Swaps in a minibinder against a Cys-tRNA deacylase

The surface covered by the binder was a patch of short helices, one strand and adjoining loops on the Cys-tRNA(Pro)/Cys-tRNA(Cys) deacylase of Paenirhodobacter enshiensis. It mixed nonpolar side chains with charged ones. All structures and binding effects here were computed, not measured, and may be mistaken.

Target sequence: MSTKTPATQMLEKAKVAFGTREYDYNPGHEGKALQAAEAIGADPARVLKTLMVEVDGKPCCTVLAASHTLSMKRVASAFGGKSAEMMDPVKAERLTGYHTGGISPFGQRKRCPTVFDAGVMEFDTVVINGGKRGMMVVLAPADAVAVTGGKALPLIAE

Starting binder: QENAFGGLSSETRSFLKRILRRALRILRIIARILRREYDKNPNSPEIEKLFTILYSIMYIIRRILRAL

This is the structural model for those sequences.
């Protein structure tokens, strides 16, 4: 049984402590973060999503609690730009090397600036996609920020 | 399993849980205020430090709640 992805390989090479959790991915399921949380027995509040954005036309990676949405003004500020927008899904797959629903901030094909929403630091561990649908990694948020070379800044809309 | 506070009465544990949950709600309000201040002064090291402190306090409270 293999959990090897570019994401788990990156975490292993960096000697980051992490767990893996697999579940039966249902593409028709509403509330994908709730599905993952229920399937792996995790608190939904610590389940994160990875959203690719463009800030002044440049690719950037954001990571935030699945229950929240991005503030594009705060995203632009966090990356030092003037405007931000969601990245086209086809472009996100090409740039990251992952499929939608399986995009991880770890081990992306093209490295880009990464910011985690500051609120993720409230938790001792968070749950992040491991680079394929139906597979999550569980790790300390400070380690996730460090391994991506990123920062924790305010990203979410109220 | 027994938690770290097994010597406290169930009434005291319930009371502490209520107080700590209220504290978390207040800290989330403070987080919203800090986010608005961040909008006015993005990338301020002072505001980033305040976020770090705030979420560290919330982290500690959550650990205590788990142990109660």
């Amino acid at each position: 049984m293999s959990t090897k992805t570019p994401a788990t390989q990156m975490l292993e090479k960096a000697k980051v402590a992490f767990g893996t959790r697999e579940y039966d991915y249902n593409p028709g399921h509403e509330g994908k973060a709730l599905q993952a949380a229920e399937a792996i027995g995790a608190d939904p509040a610590r389940v994160l999503k990875t959203l690719m954005v463009e800030v002044d036309g440049k690719p950037c990676c954001t990571v935030l609690a699945a229950s929240h949405t991005l503030s594009m003004k705060r995203v632009a500020s966090a990356f030092g730009g003037k405007s931000a927008e969601m990245m086209d899904p086809v472009k996100a797959e090409r740039l990251t090397g992952y499929h939608t629903g399986g995009i991880s901030p770890f081990g992306q094909r093209k490295r880009c600036p990464t910011v985690f929403d500051a609120g993720v630091m409230e938790f001792d561990t968070v749950v992040i996609n491991g680079g394929k649908r139906g597979m999550m990694v569980v790790l300390a948020p400070a380690d996730a920020v460090a391994v991506t070379g990123g920062k924790a800044l305010p990203l979410i809309a109220e | 399993q027994e938690n770290a506070f097994g010597g406290l009465s169930s009434e005291t544990r319930s009371f502490l849980k209520r107080i700590l949950r209220r504290a978390l709600r207040i800290l989330r309000i403070i987080a919203r205020i800090l986010r608005r201040e961040y909008d006015k002064n993005p990338n301020s090291p002072e505001i980033e430090k305040l976020f770090t402190i705030l979420y560290s306090i919330m982290y500690i409270i959550r650990r205590i709640l788990r142990a109660l």

The 68-residue binder had two helices joined by a loop, and initially no reliable placement on the target. Each variant was compared with the parent sequence, the best design up to that point.

Variant 1 put phenylalanine in place of Tyr38 in the first helix and lysine in place of Arg63 in the second. Neither had assignable contacts. Predicted binding was essentially unchanged, the placement remained uncertain, and neither swap was kept.

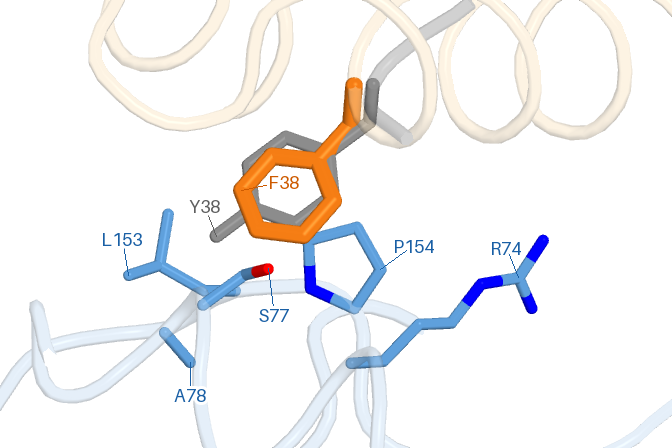
Phenylalanine in place of binder Tyr38, with the old side chain gray, the new one orange and target Arg74, Ser77, Ala78, Leu153 and Pro154 blue. Only one of the repeated predictions is pictured each time, with dashes for its possible hydrogen bonds; some don't hold up in repeat predictions, and the text doesn't count them.

Variant 2 had lysine in place of Arg28 in the first helix and isoleucine in place of Glu48 in the second, again with no known contacts. The pair was predicted to strengthen binding and became the parent sequence. The binder now had a defined position, with Ile48 against the target's Leu153 and Lys28 grazing its Glu122. Replacing a charge with a hydrocarbon beside leucine plausibly helped, although neither swap was tried alone.

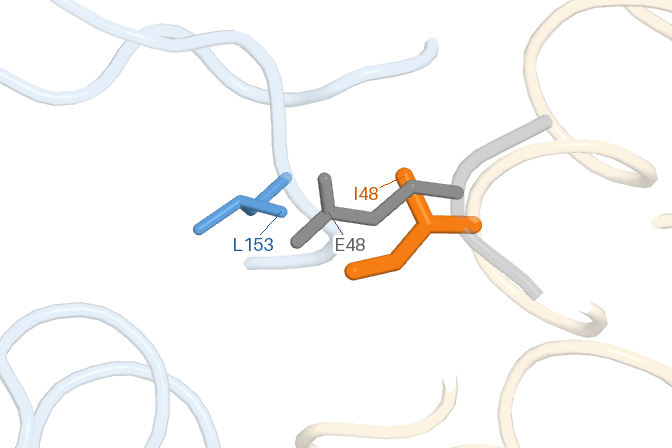
Isoleucine in place of binder Glu48, with target Leu153.

Variant 3 placed arginine at Tyr55 and phenylalanine at Arg66, both in the second helix. Tyr55 had rested on target Ala118, Gly119, Met121 and Glu122, while Arg66 had formed a salt bridge with target Asp124 and lain near the like charge of target Arg46. Binding was predicted to weaken greatly, and the placement became uncertain. Charge on a largely nonpolar patch or the lost bridge could have been responsible.

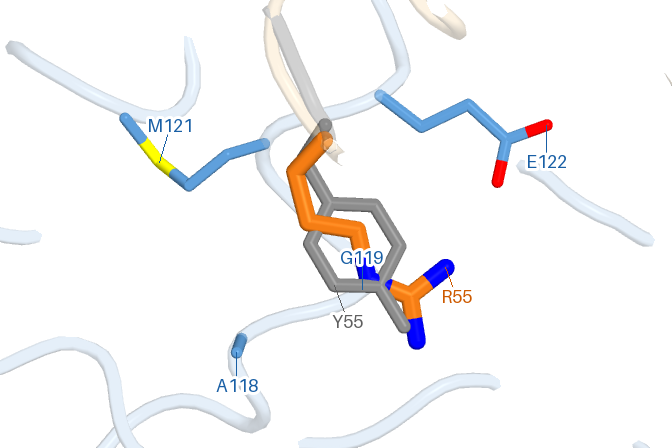
Arginine in place of binder Tyr55, overlaid on the earlier pose with target Ala118, Gly119, Met121 and Glu122.

Variant 4 combined threonine in place of Arg35, alanine in place of Tyr55 and histidine in place of Tyr59. From the first helix, Arg35 had bridged to target Glu158 and touched Pro154, Ile156 and the similarly charged Arg74. Tyr55 had covered the target's Met121 patch, and Tyr59 its Glu122, Phe123 and Asp124. These swaps were predicted to weaken binding sharply, leaving no dependable pose. Shrinking them all together may have removed too much contact.

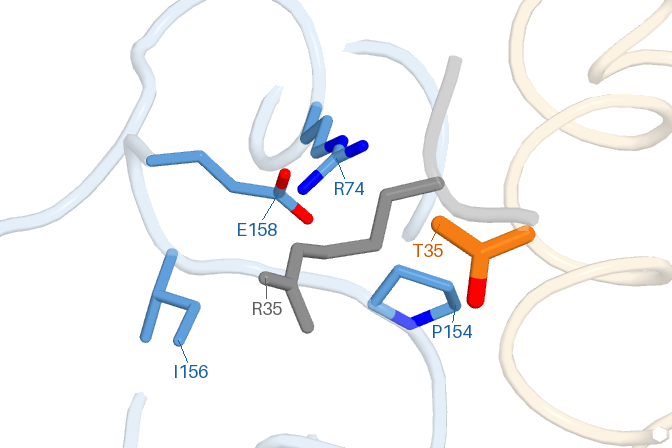
Threonine in place of binder Arg35, with target Arg74, Pro154, Ile156 and Glu158.

Variant 5 used serine in place of Tyr38, which had leaned on target Pro154, and phenylalanine in place of Tyr55, on the Met121 patch. Much weaker binding was predicted, with no settled position. Serine gave up a whole ring and phenylalanine only a hydroxyl, making serine the likelier, though unproven, cause.

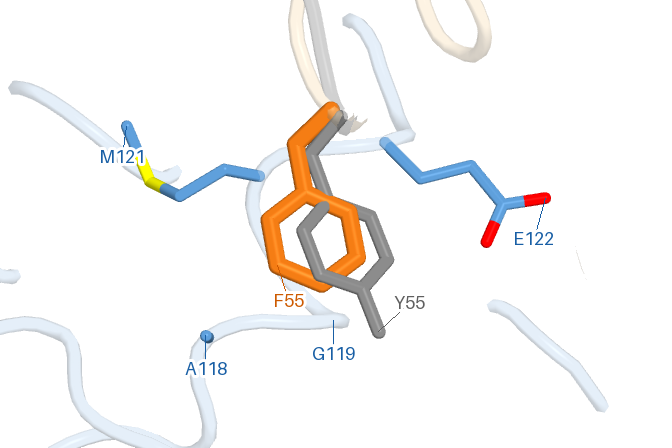
Phenylalanine in place of binder Tyr55, overlaid on the earlier pose with target Ala118, Gly119, Met121 and Glu122.

Variant 6 introduced glutamine in place of Arg32, a first-helix salt-bridge partner of target Glu158, and asparagine in place of Tyr55, beside target Met121. This was predicted to weaken binding severely, and the model could not place the binder reliably. Glutamine lacked the charge for the bridge, and polar asparagine probably suited the patch poorly.

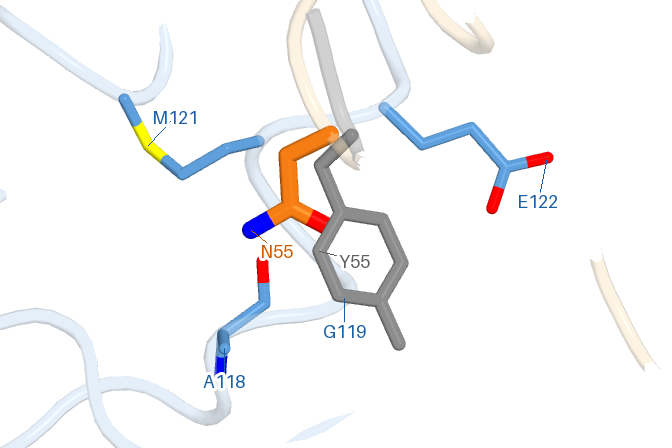
Asparagine in place of binder Tyr55, overlaid on the earlier pose with target Ala118, Gly119, Met121 and Glu122.

Variant 7 had leucine in place of Arg35 and valine in place of Arg66, which had paired with target Glu158 and Asp124 respectively. The prediction was for far weaker binding, without a clear pose. This parent sequence may have relied on those salt bridges to hold its position.

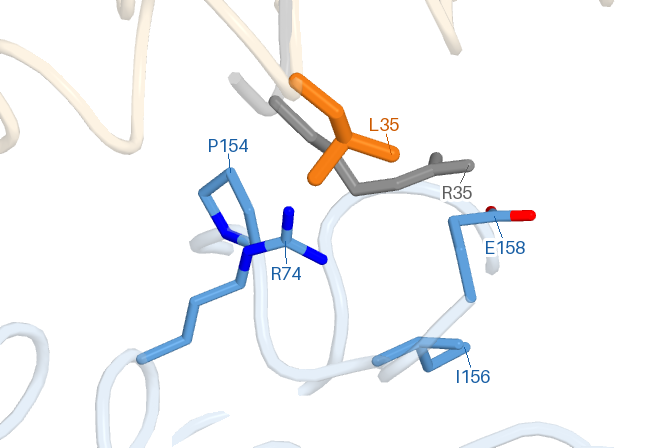
Leucine in place of binder Arg35, with target Arg74, Pro154, Ile156 and Glu158.

Variant 8 carried valine in place of Arg35, threonine in place of the loop's Pro42 and phenylalanine in place of Ile48. Their target partners had included Glu158, Ser77 and Leu153, in that order. Together they were predicted to weaken binding greatly, and the binder's position was again in doubt. A lost bridge, a looser loop or crowding at position 48 might each have contributed.

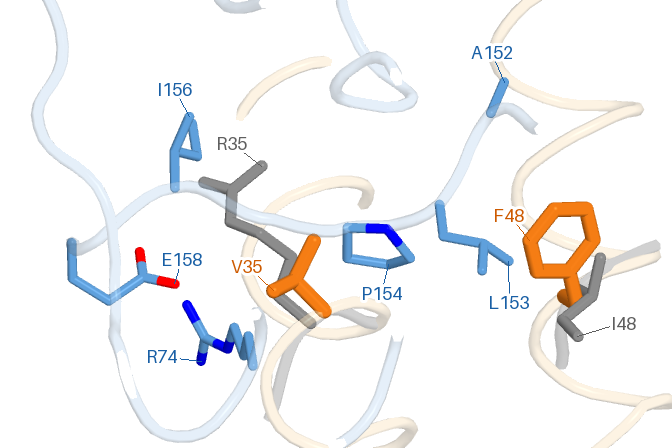
Valine in place of binder Arg35 and phenylalanine in place of Ile48, overlaid on the earlier pose with target Arg74, Leu153, Pro154 and Glu158.

Variant 9 set phenylalanine in place of Tyr38, on target Pro154, and leucine in place of the second helix's Met58, on target Glu122. These swaps were predicted to weaken binding. No trustworthy pose remained to show why. Like every swap since variant 2, they were dropped.

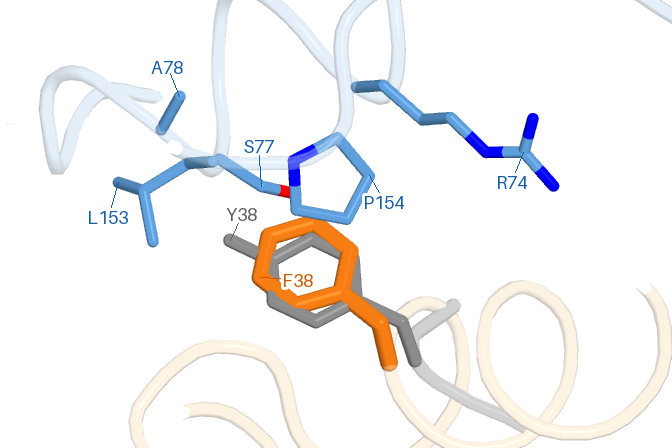
Phenylalanine in place of binder Tyr38, with target Arg74, Ser77, Ala78, Leu153 and Pro154.

Variant 10 had histidine in place of Tyr59 and phenylalanine in place of Arg62, both in the second helix. Tyr59 had covered target Glu122, Phe123 and Asp124; Arg62 had touched Phe123 and bridged to Glu122. Binding was predicted to strengthen, and both swaps were carried forward. Phe62 took over the stretch Tyr59 had covered, while His59 met target Ala142. Binder Arg32 lost target Glu158, Arg35 moved away from target Arg74 and paired with Glu122, and Tyr55 hydrogen-bonded to the backbone of target Ala118. The gain may have come from this overall reseating.

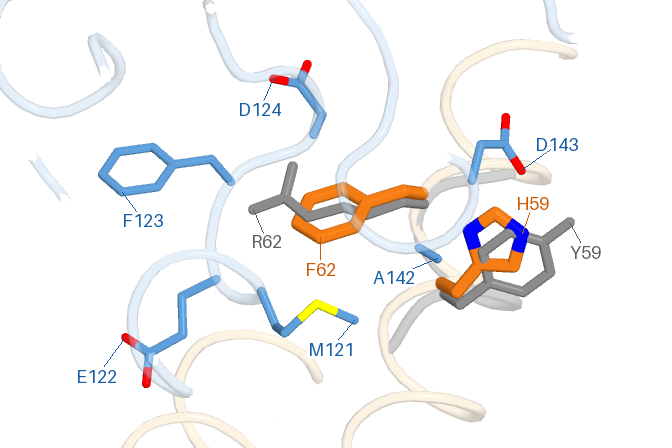
Phenylalanine in place of binder Arg62 and histidine in place of Tyr59, with the old binder overlaid on the new pose near target Glu122, Phe123, Asp124 and Ala142.

Variant 11 tried phenylalanine in place of Met58, against target Glu122, and lysine in place of Leu65, a second-helix residue with no consistent partner. Predicted binding stayed about level, so the parent sequence stood. Phe58 touched the same glutamate and Lys65 found no lasting contact, so apparently little was added.

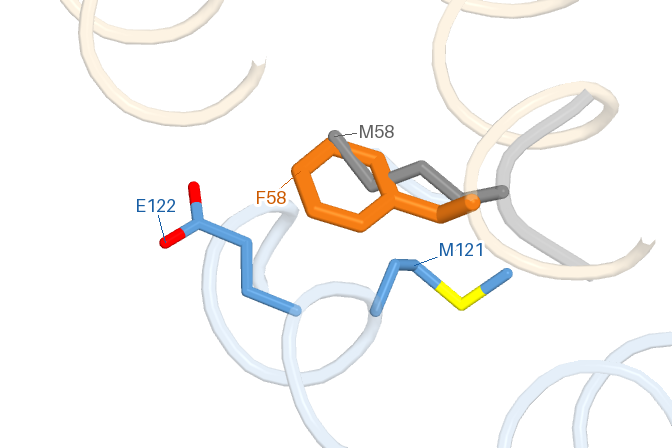
Phenylalanine in place of binder Met58, with target Met121 and Glu122.

Variant 12 put leucine in place of Tyr38, on target Pro154, and asparagine in place of His59, on target Ala142. The pair was predicted to weaken binding substantially and was discarded. Both new residues kept those partners, but binder Pro42 lost target Ser77, and Arg35 pressed on target Arg74. Leucine may have supported this end of the interface less well than a flat ring.

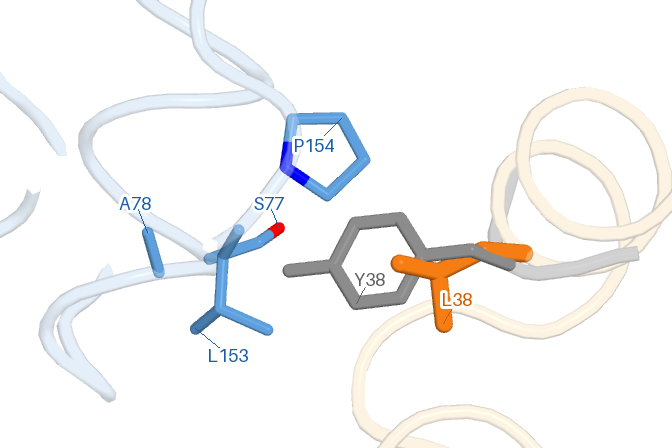
Leucine in place of binder Tyr38, with target Ser77, Ala78, Leu153 and Pro154.

Variant 13 changed the first helix, with arginine in place of Ala31, valine in place of Arg35 and phenylalanine in place of Tyr38. Ala31 had only brushed target Glu122, Arg35 had bridged to it, and both Arg35 and Tyr38 had touched target Pro154. The combination was predicted to strengthen binding and became the parent sequence. Arg31 took over the bridge and lay along target Ala118 and Gly119. Val35 kept Pro154, Phe38 extended to target Ser77, Ala78 and Leu153, and binder Phe51 gained Ala118 and Leu153. Valine and phenylalanine had each appeared in earlier, rejected variants, so their value probably depended on context, including an arginine at 31 to supply the charge.

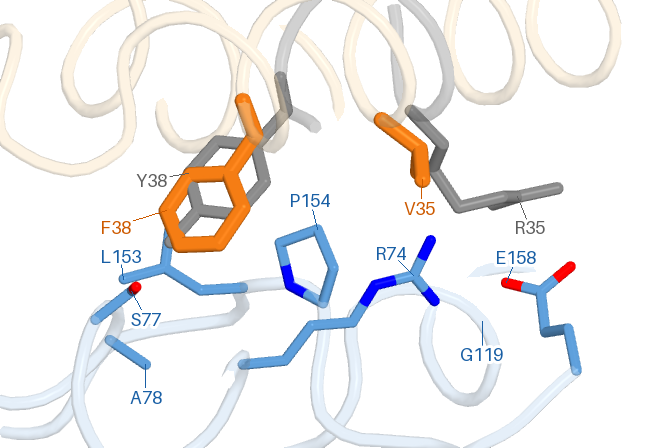
Phenylalanine in place of binder Tyr38 and valine in place of Arg35, with target Arg74, Ser77, Ala78, Leu153 and Pro154.

Variant 14 had leucine in place of Phe38, which had spanned target Ser77, Ala78, Leu153 and Pro154, and histidine in place of Arg66, which had skimmed target Thr125. Far weaker binding was predicted, and neither swap was retained. Leu38 reached only Pro154, His66 had no regular partner, and binder Pro42 again left target Ser77. The echo of variant 12 suggested that position 38 needed a ring.

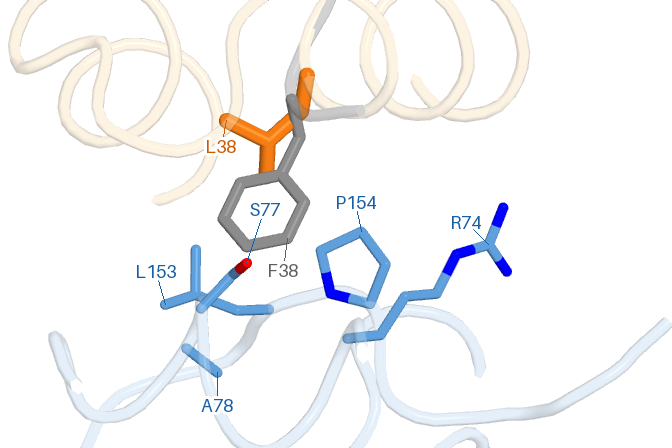
Leucine in place of binder Phe38, with target Ser77, Ala78, Leu153 and Pro154.

Variant 15 placed phenylalanine at both Tyr55, by then against target Met121, Val145 and Ala152, and Met58, against target Glu122. This was predicted to strengthen binding, and both swaps entered the parent sequence. Phe55 added target Pro141 and Ala142, while binder Phe58, Arg31 and Leu54 all gained target Met121. Losing the hydroxyl may have let the ring settle into this nonpolar area, though the credit could not be divided between the swaps.

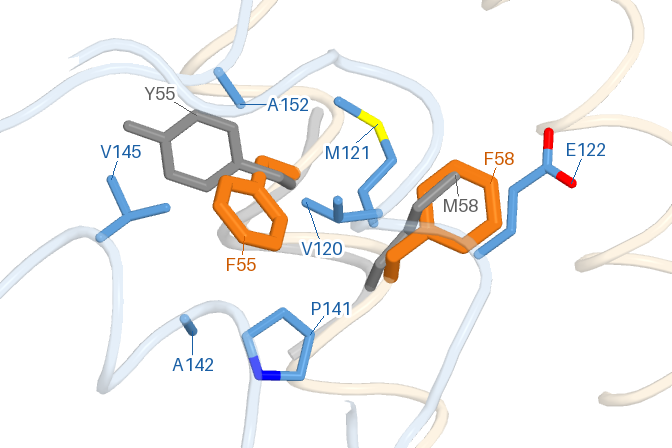
Phenylalanine in place of binder Tyr55 and Met58, with target Met121, Glu122, Pro141, Ala142, Val145 and Ala152.

Variant 16 used phenylalanine in place of Val35, on target Pro154, and serine in place of Asp39, a first-helix salt-bridge partner of target Arg74. The swaps were predicted to weaken binding heavily and were set aside. Phe35 touched target Arg74 and Glu158 as well as Pro154, and Ser39 only hydrogen-bonded to Arg74. The extra contact seemingly could not offset the lost charge pair, or the ring was itself too bulky.

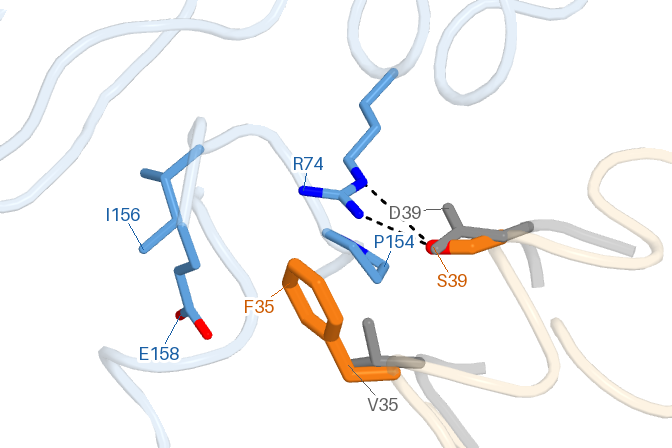
Phenylalanine in place of binder Val35 and serine in place of Asp39, with target Arg74, Pro154, Ile156 and Glu158.

Variant 17 had tyrosine in place of Phe5 in the opening loop, aspartate in place of Ser14 in the first helix and alanine in place of Phe55. Only Phe55 had made consistent contact, across the target's nonpolar area around Met121 and Val145. Binding was predicted to remain about the same, and the parent sequence was kept. Ala55 retained only Met121, binder Arg31 and Leu54 lost it, and Tyr5 and Asp14 found no partners. The contacts did not explain why this cost so little.

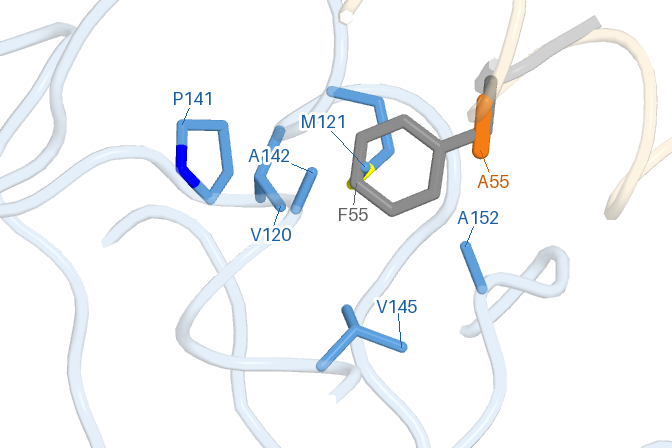
Alanine in place of binder Phe55, with target Met121, Pro141, Ala142, Val145 and Ala152.

The best design was variant 15, carrying the swaps of variants 2, 10 and 13 along with its own. It had a confidently modelled interface and was predicted to bind far more strongly than the starting binder.

Final binder: QENAFGGLSSETRSFLKRILRRALRILKIIRRILVREFDKNPNSPEIIKLFTILFSIFHIIFRILRAL

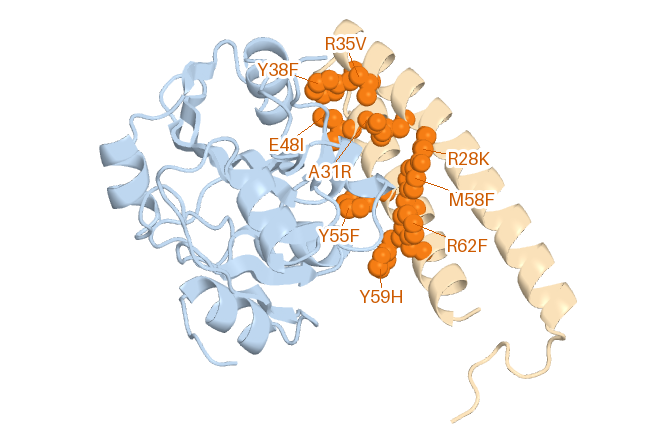
The whole final complex, with the target pale blue, the binder pale orange and side chains that differ from the start as orange spheres.

The predictions favored nonpolar coverage of this target, supported by salt bridges. At one end, they favored an aromatic ring at binder position 38 over target Ser77, Ala78 and Pro154, compact Val35 beside it, Pro42 on target Ser77, and Ile48 and Phe51 on target Leu153. At the other, binder Leu54, Phe55 and Phe58 gathered around target Met121, His59 met target Ala142, and Phe62 covered target Glu122 to Asp124. The favored charges were a positive one at binder 31 for target Glu122 and a negative one at 39 for target Arg74.

The predictions disfavored variants with leucine or serine at 38, arginine or asparagine at 55, a ring at 35 together with loss of Asp39, or a salt bridge removed without replacement. The ring at 55 appeared dispensable once the surrounding interface was established. Since every variant combined swaps, each preference remained an inference.